# Substitutions in a nanobody against ferrous iron transport protein A

The target, bacterial ferrous iron transport protein A: MSDQCHLACSLLELSPGQEGVVDTLEVEPEDNGRLLRLGLTPGRRITLMRKGHGCIISTAGARIAIDERLAAKIYIVREEEIRQ

The starting binder, a nanobody: QVQLVESGGGLVQAGGSLRLSCAASGRTSSILGMGWFRQAPGKERDIVAAIYKNIGIPYYADSVKGRFTISRDNAKNTVYLQMNSLKPEDTAVYYCNARSRSEDGLHLYDSWGQGTQVTVSS

This is the structural model for those sequences.
């Protein structure tokens, strides 16, 4: 397992089954609008469901496909780092 | 790209306190999170505490909860670790770490400070 995810990682660095919270999105305005409409904003909890070139995540009971370009710029803090 | 300089380590008796500082310079706007790690002789480097760019709740290792507090001063690009009720088991080299975006935006990388020794005597 990568030790480099302790502080924050991109969506591409998660493994299937891992959960986390969106911390930062560094995407273009057009993509940000689309992601907002899908409910993918800072503070949102997600689960990585499947990974290939892009990702399928689960959030609020919905599954969302995110291409590789966008997934590389969505930054997550893993649940294990934010658990109380 | 990002340079980190730790300070504030030293020798203290059990029950005492120390405050560590980590000053960041360079491409500080690319930092996504910062934290403190420690390494005792013969042991692996372990996370102690972390603070994130946007999520407001810091992370603490169980062994330091209630005794250590991580904070930051964004104007100075500096992160602090207030260490109270120190125990001999806290003796280690403490390293500051920052996780940042590469200039091209395609990779994440870690920057490490030089380390500062904390020694807690009985």
């Amino acid at each position: 397992m990568s030790d480099q995810c302790h502080l924050a990682c991109s969506l591409l660095e998660l493994s299937p089954g891992q959960e986390g919270v969106v911390d930062t999105l560094e995407v273009e305005p057009e993509d940000n609008g689309r992601l907002l409409r899908l409910g993918l904003t800072p503070g949102r909890r997600i689960t990585l469901m499947r990974k290939g070139h892009g990702c399928i995540i689960s959030t609020a009971g919905a599954r969302i496909a995110i291409d590789e370009r966008l997934a590389a710029k969505i930054y997550i803090v893993r649940e294990e780092e934010i658990r109380q | 790209q990002v340079q980190l300089v730790e300070s504030g380590g030293g020798l203290v008796q059990a029950g005492g306190s120390l405050r560590l500082s980590c000053a960041a310079s360079g491409r500080t706007s690319s930092i996504l999170g910062m934290g403190w790690f420690r390494q005792a002789p013969g042991k692996e480097r372990d996370i102690v505490a972390a603070i994130y760019k946007n999520i407001g709740i810091p992370y603490y290792a169980d062994s330091v909860k209630g005794r250590f507090t991580i904070s930051r001063d964004n104007a100075k690009n500096t992160v602090y670790l207030q260490m109270n009720s120190l125990k001999p088991e806290d003796t280690a080299v403490y390293y500051c770490n920052a996780r940042s975006r590469s200039e091209d935006g395609l990779h994440l990388y870690d920057s490490w400070g030089q380390g500062t020794q904390v020694t807690v005597s009985s």

The binder's CDR2 lies against target strand residues V21, D23, T24 and V77. Its CDR3 reaches the target's loop residues L7 and E26, helical E13 and strand residue Y75. Numbering runs sequentially along each chain, without an antibody scheme.

All structures here are modelled, and all binding effects are predicted from them rather than measured. Each step makes substitutions in the baseline, the best binder so far.

## Step 1: G33M and I57T

Q: Might the G33M, I57T variant be expected to bind the target more poorly?

A: Yes, poorer binding is expected. Binder G33 only grazes target L7, and binder I57 makes no lasting contact. The variant cannot be placed reliably, but methionine may be too long for the space beside L7. The baseline stays.

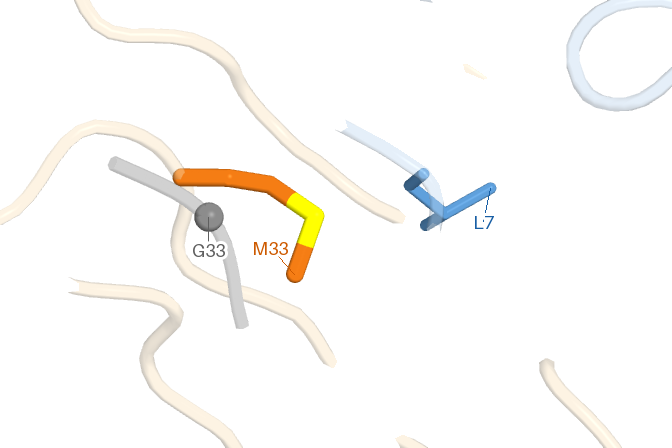
G33M beside target L7, with the old side chain gray, the new one orange and target residues blue. These views use one predicted model apiece and draw its polar contacts as dashes; only those that persist from model to model count as bonds in the text.

## Step 2: R99M and R101K

Q: Do R99M and R101K make this binder stickier in the prediction?

A: No, far less sticky, so both are dropped. Binder R99 forms a salt bridge with target E13 and hydrogen bonds to the backbone of target Q4 and A8, while binder R101 pairs with target E26. The new pose is uncertain, but methionine lacks R99's charge and hydrogen-bond donors, and lysine has less reach than arginine.

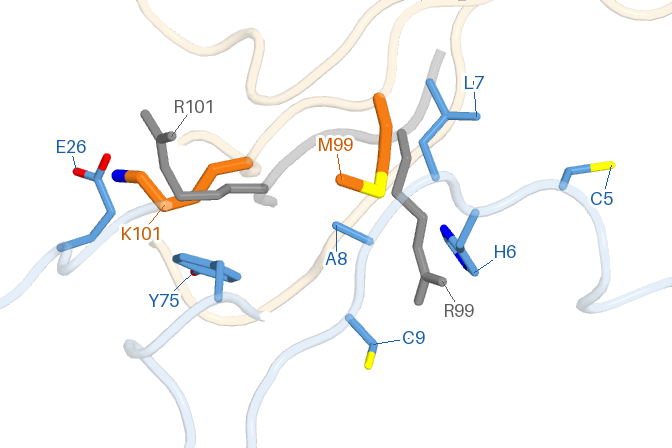
R99M and R101K with target L7, A8, E26 and Y75.

## Step 3: G33T, R101L and G105Q

Q: What would you expect from G33T, R101L and G105Q together?

A: Expect much weaker binding, probably. Leucine cannot keep binder R101's salt bridge to target E26. The two glycines, which brush target L7 and K73/Y75 respectively, also gain bulk. With no dependable pose, the causes stay entangled, and the baseline stands.

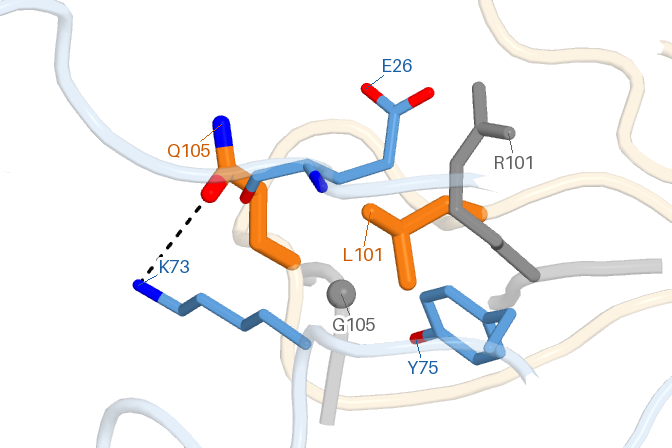
R101L and G105Q with target E26, K73 and Y75.

## Step 4: Y52Q and I55F

Q: Are Y52Q and I55F expected to increase affinity for the target?

A: No; a decrease is expected, and neither is kept. Binder Y52 covers target L7 and V77, and binder I55 nestles against target V21, D23 and V77. The variant's placement is unclear, but a polar amide and a rigid ring plausibly fit this largely hydrophobic patch less well.

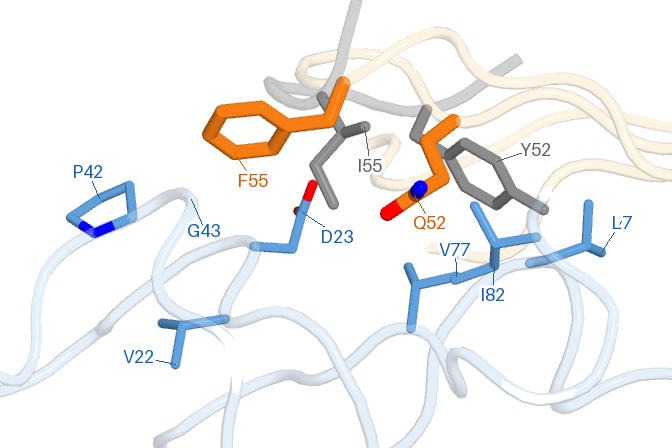
I55F and Y52Q with target L7, V22, D23 and V77.

## Step 5: Y52F and N54S

Q: Might Y52F with N54S be expected to bind more poorly?

A: Yes, poorer binding is predicted. Phenylalanine keeps the ring that meets target L7 and V77, while serine shortens binder N54, which hydrogen bonds to target D23 and T24. No trustworthy pose emerges, and the old contacts do not settle the cause. The baseline stays.

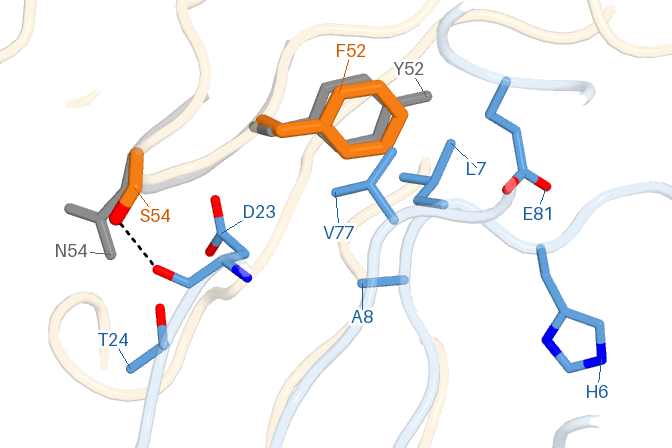
Y52F and N54S with target L7, D23, T24 and V77.

## Step 6: M34F and R99I

Q: Do M34F and R99I make the modelled binder stickier?

A: No, far less sticky, and both are discarded. Binder M34 hardly reaches target L7, whereas binder R99 has polar contacts with target Q4, A8 and E13. The new geometry is unresolved, but isoleucine's side chain can supply none of those bonds.

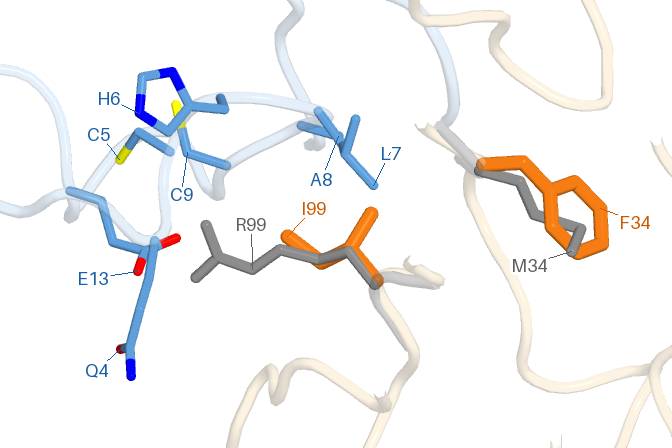
R99I and M34F laid onto the earlier design's pose, with target Q4, L7, A8 and E13.

## Step 7: L32Y and D110N

Q: What would you expect if L32Y and D110N were applied?

A: Expect weaker binding, likely. Binder L32 rests against target Y75, and binder D110 just skims target Q4. Tyrosine may fit less neatly than leucine, though there is no reliable pose to check. The baseline is unchanged.

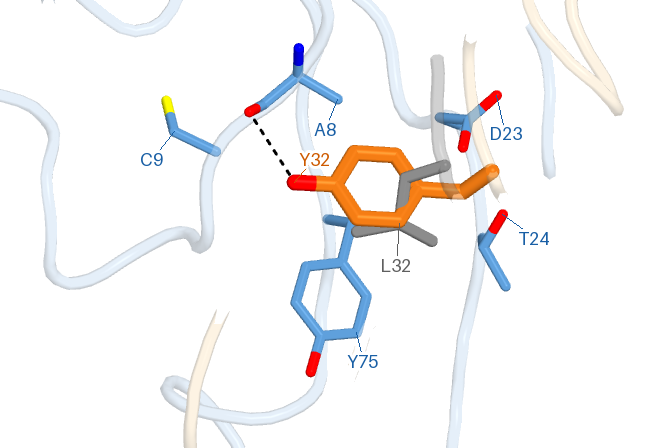
L32Y with target A8, T24 and Y75.

## Step 8: G33S, I55L and D110S

Q: Are G33S, I55L and D110S expected to raise affinity?

A: No; a decrease is expected, so the set is dropped. Serine puts a hydroxyl near hydrophobic target L7, and leucine moves the branch point of the side chain facing target V21 and V77. Either could matter, as could losing the peripheral binder D110, but the variant's position is uncertain.

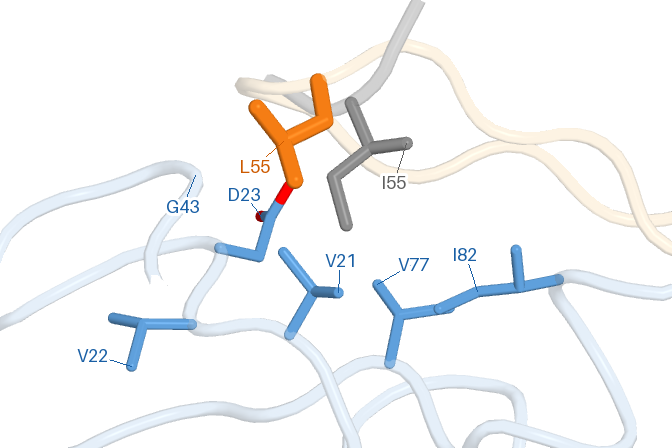
I55L with target V21, D23 and V77.

## Step 9: G33A and N54G

Q: Might the G33A, N54G variant be expected to bind more poorly?

A: No; it should bind far better, and it becomes the baseline. Binder A33 now sits against target L7, suggesting that a methyl group fills space glycine leaves empty. Binder G54 gives up asparagine's other contacts with target D23 and T24 but keeps the backbone hydrogen bond to D23, and its flexibility may ease the loop.

Nearby, binder A50 gains contact with target L7 as binder Y52 and R99 lose it. Binder F37 reaches target C5, and binder Y59 reaches target I82. Neither substitution can be credited alone.

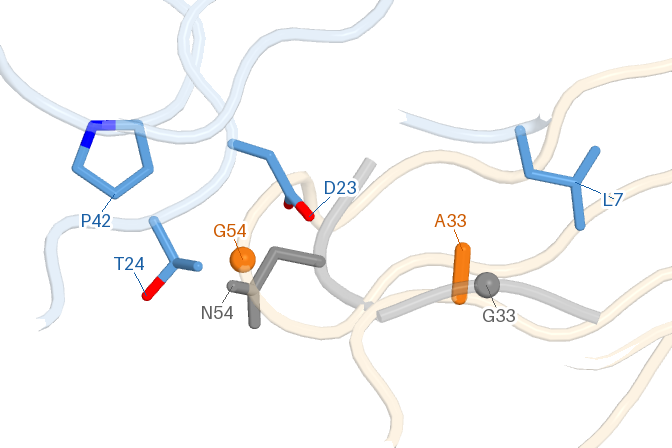
N54G and G33A with target L7, D23 and T24.

## Step 10: G54S and L108P

Q: Do G54S and L108P make the new baseline stickier, as predicted?

A: No, far less sticky, and the pair is set aside. Binder S54 adds a hydrogen bond to the backbone of target D23. Binder P108 keeps leucine's contact with target Y75 but loses target C9, and binder Y59 lets go of target I82. These shifts hardly explain so large a predicted drop.

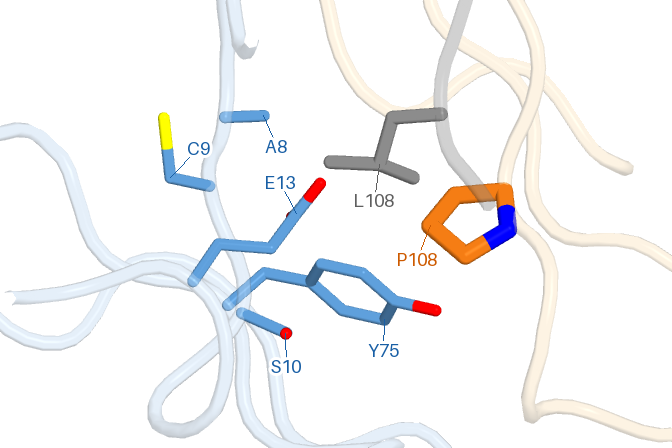
L108P with target C9, S10, E13 and Y75.

## Step 11: G35L and Y59R

Q: What would you expect from G35L combined with Y59R?

A: Expect much weaker binding, probably. Binder G35 lies at the edge of target L7, where leucine may crowd it. Binder Y59 leans on target I82 and R83, so arginine could bring like charges together. Both ideas lack a reliable pose, and the baseline stays.

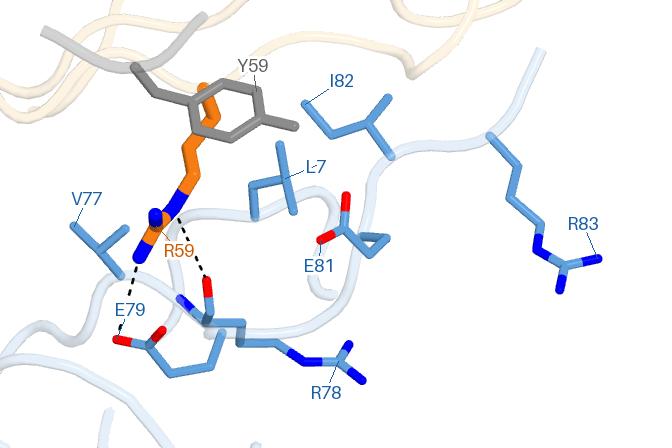
Y59R with target E81, I82 and R83.

## Step 12: L32D and I55F

Q: Are L32D and I55F expected to increase affinity?

A: No; a large decrease is expected, and neither is kept. Aspartate replaces a hydrophobic partner of target Y75 with a charge, and phenylalanine may overfill binder I55's place against target V21, V22 and V77. How this variant sits is unclear.

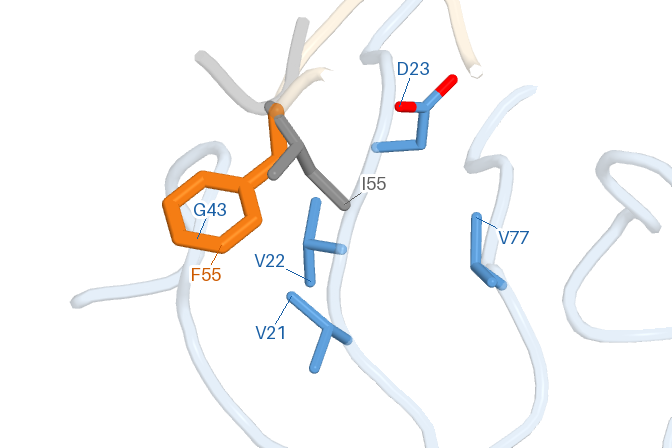
I55F with target V21, V22, D23 and V77.

## Step 13: G54S, H107L and L108P

Q: Might the G54S, H107L, L108P variant be expected to bind more poorly?

A: No; binding should be similar, so the baseline stays. This is step 10's variant plus H107L, which therefore accounts for the predicted recovery. Binder H107 has no stable contact, whereas L107 lies against target L12 and E13, probably burying hydrophobic surface on that helix. Binder P108 now meets target S10 and E13 as well as Y75, and binder S54 again bonds to target D23.

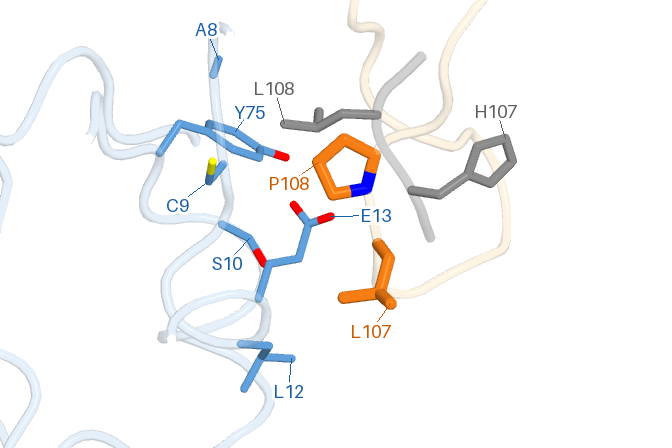
L108P and H107L with target S10, L12, E13 and Y75.

## Step 14: R99Y and L108V

Q: Do R99Y and L108V make the binder stickier in the model?

A: No, far less sticky, so both are dropped. In this baseline, binder R99 touches target H6 and hydrogen bonds to the backbone of target A8, while binder L108 contacts target C9 and Y75. The new pose is doubtful, but a stiff ring may miss arginine's bond, and valine may fall short.

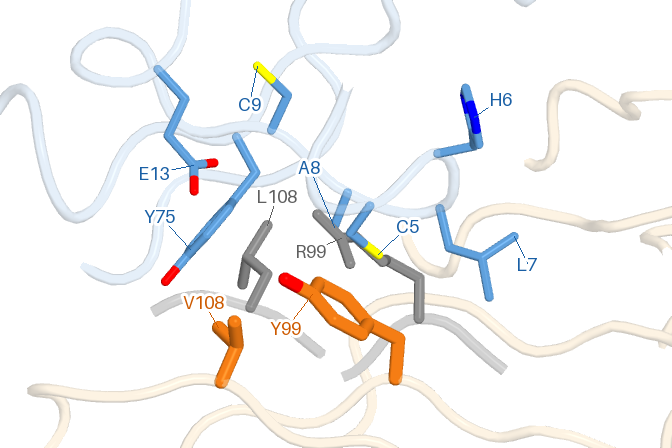
R99Y and L108V with target H6, A8, C9 and Y75.

## Step 15: K53R and G54S

Q: What would you expect if K53R and G54S were applied?

A: Expect weaker binding, likely. Binder R53 preserves the salt bridge to target E26, and binder S54 adds contact with target D23, so the contacts do not explain it. Serine may constrain a turn that glycine accommodates. The baseline stands.

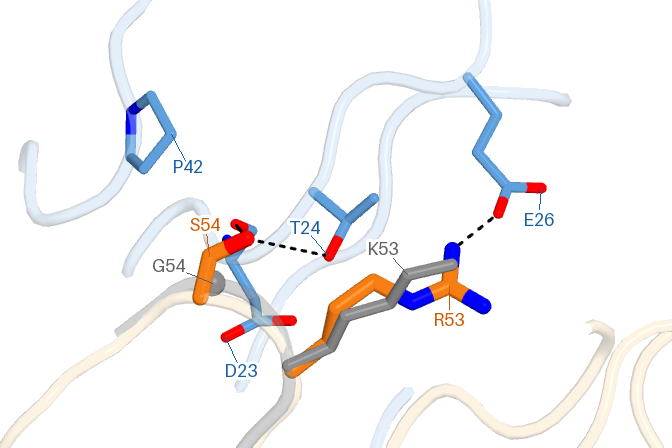
G54S and K53R with target D23, T24 and E26.

## Step 16: K53S and R99L

Q: Are K53S and R99L expected to raise affinity?

A: No; a large decrease is expected, and both are discarded. Serine cannot form binder K53's salt bridge to target E26, nor can leucine's side chain hydrogen bond to target A8. No firm pose is found, but losing two positive charges probably suits this acidic site badly.

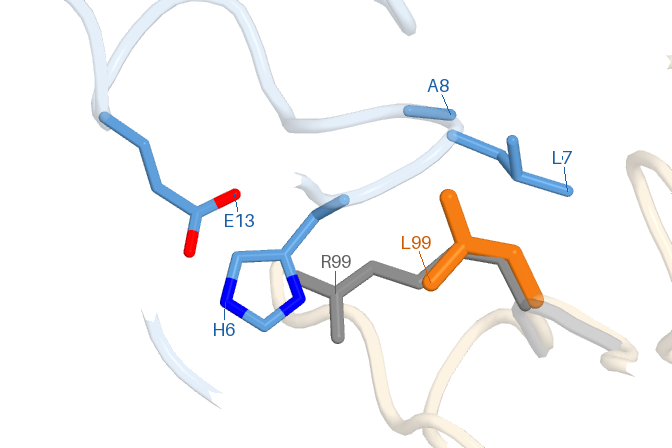
R99L laid onto the earlier design's pose, with target H6, L7, A8 and E13.

## Step 17: I55W and R101Y

Q: Might I55W with R101Y be expected to bind more poorly?

A: Yes, far poorer binding is expected. Tryptophan may be too large for binder I55's place by target V21 and V77, and tyrosine removes the charge that pairs with target E26. The variant cannot be positioned with any certainty, and the baseline stays.

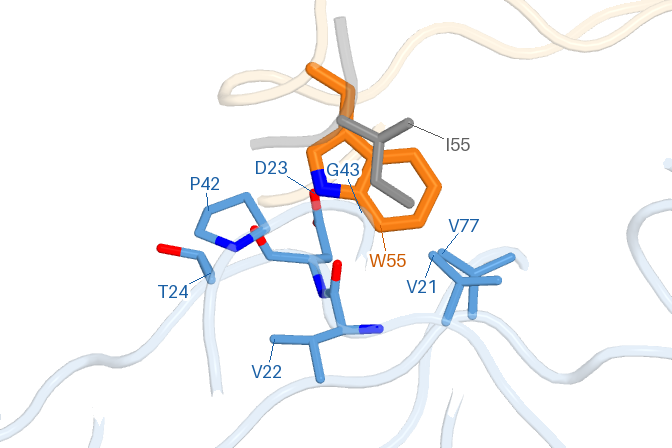
I55W laid onto the earlier design's pose, with target V21, D23 and V77.

## Step 18: H107L, L108P and D110S

Q: Do H107L, L108P and D110S make the modelled binder stickier?

A: Yes, stickier, and all three are kept. Binder L107 again covers target L12 and E13, and binder P108 trades target C9 for S10 and E13 while holding Y75. Binder S110 gives up aspartate's hydrogen bond to target H6, while binder F37 moves onto H6 and binder Y52 regains target L7. Unlike step 13, this variant keeps G54 and carries S110, and either difference could explain the predicted advantage.

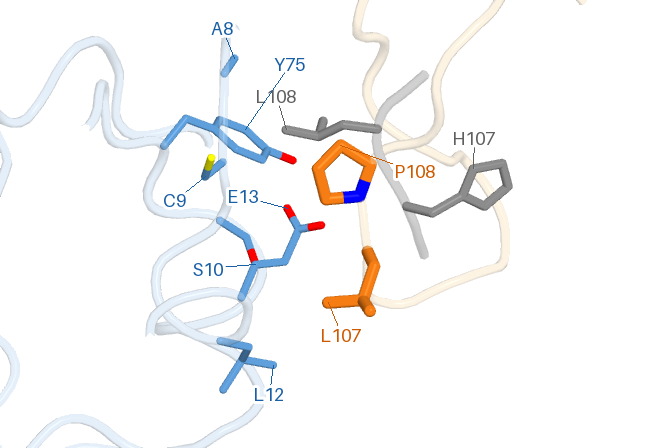
L108P and H107L with target S10, L12, E13 and Y75.

## What this target wants from a binder

The best design carries G33A, N54G, H107L, L108P and D110S. It is predicted to bind far better than the starting nanobody, with a confidently modelled interface.

Its sequence: QVQLVESGGGLVQAGGSLRLSCAASGRTSSILAMGWFRQAPGKERDIVAAIYKGIGIPYYADSVKGRFTISRDNAKNTVYLQMNSLKPEDTAVYYCNARSRSEDGLLPYSSWGQGTQVTVSS

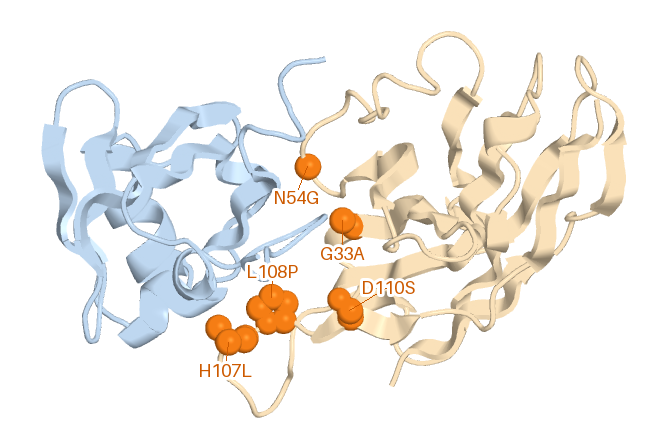
The whole final complex, with the target pale blue, the binder pale orange and side chains that differ from the start as orange spheres.

The predictions favor close hydrophobic contact at three places. Target L7 takes the small binder A33 alongside the rings of F37 and Y52. Target V21 and V77 take the branched binder I55. The stretch of target S10, L12 and E13, with nearby Y75, takes binder L107 and P108, with L32 also against Y75. Proline at 108 fares acceptably only when accompanied by leucine at 107.

They also favor positive charge facing the target's acids: binder R99 at E13 and the A8 backbone, and binder K53 and R101 at E26. At binder position 54 they lean toward glycine, whose backbone bonds to target D23.

Since substitutions come in groups, the cautions are inferences. The predictions argue against replacing binder R99 or R101, putting aromatic rings at 55, placing a charge at 32, or going beyond alanine at 33. They also show that an added hydrogen bond, like that of binder S54, need not improve predicted binding.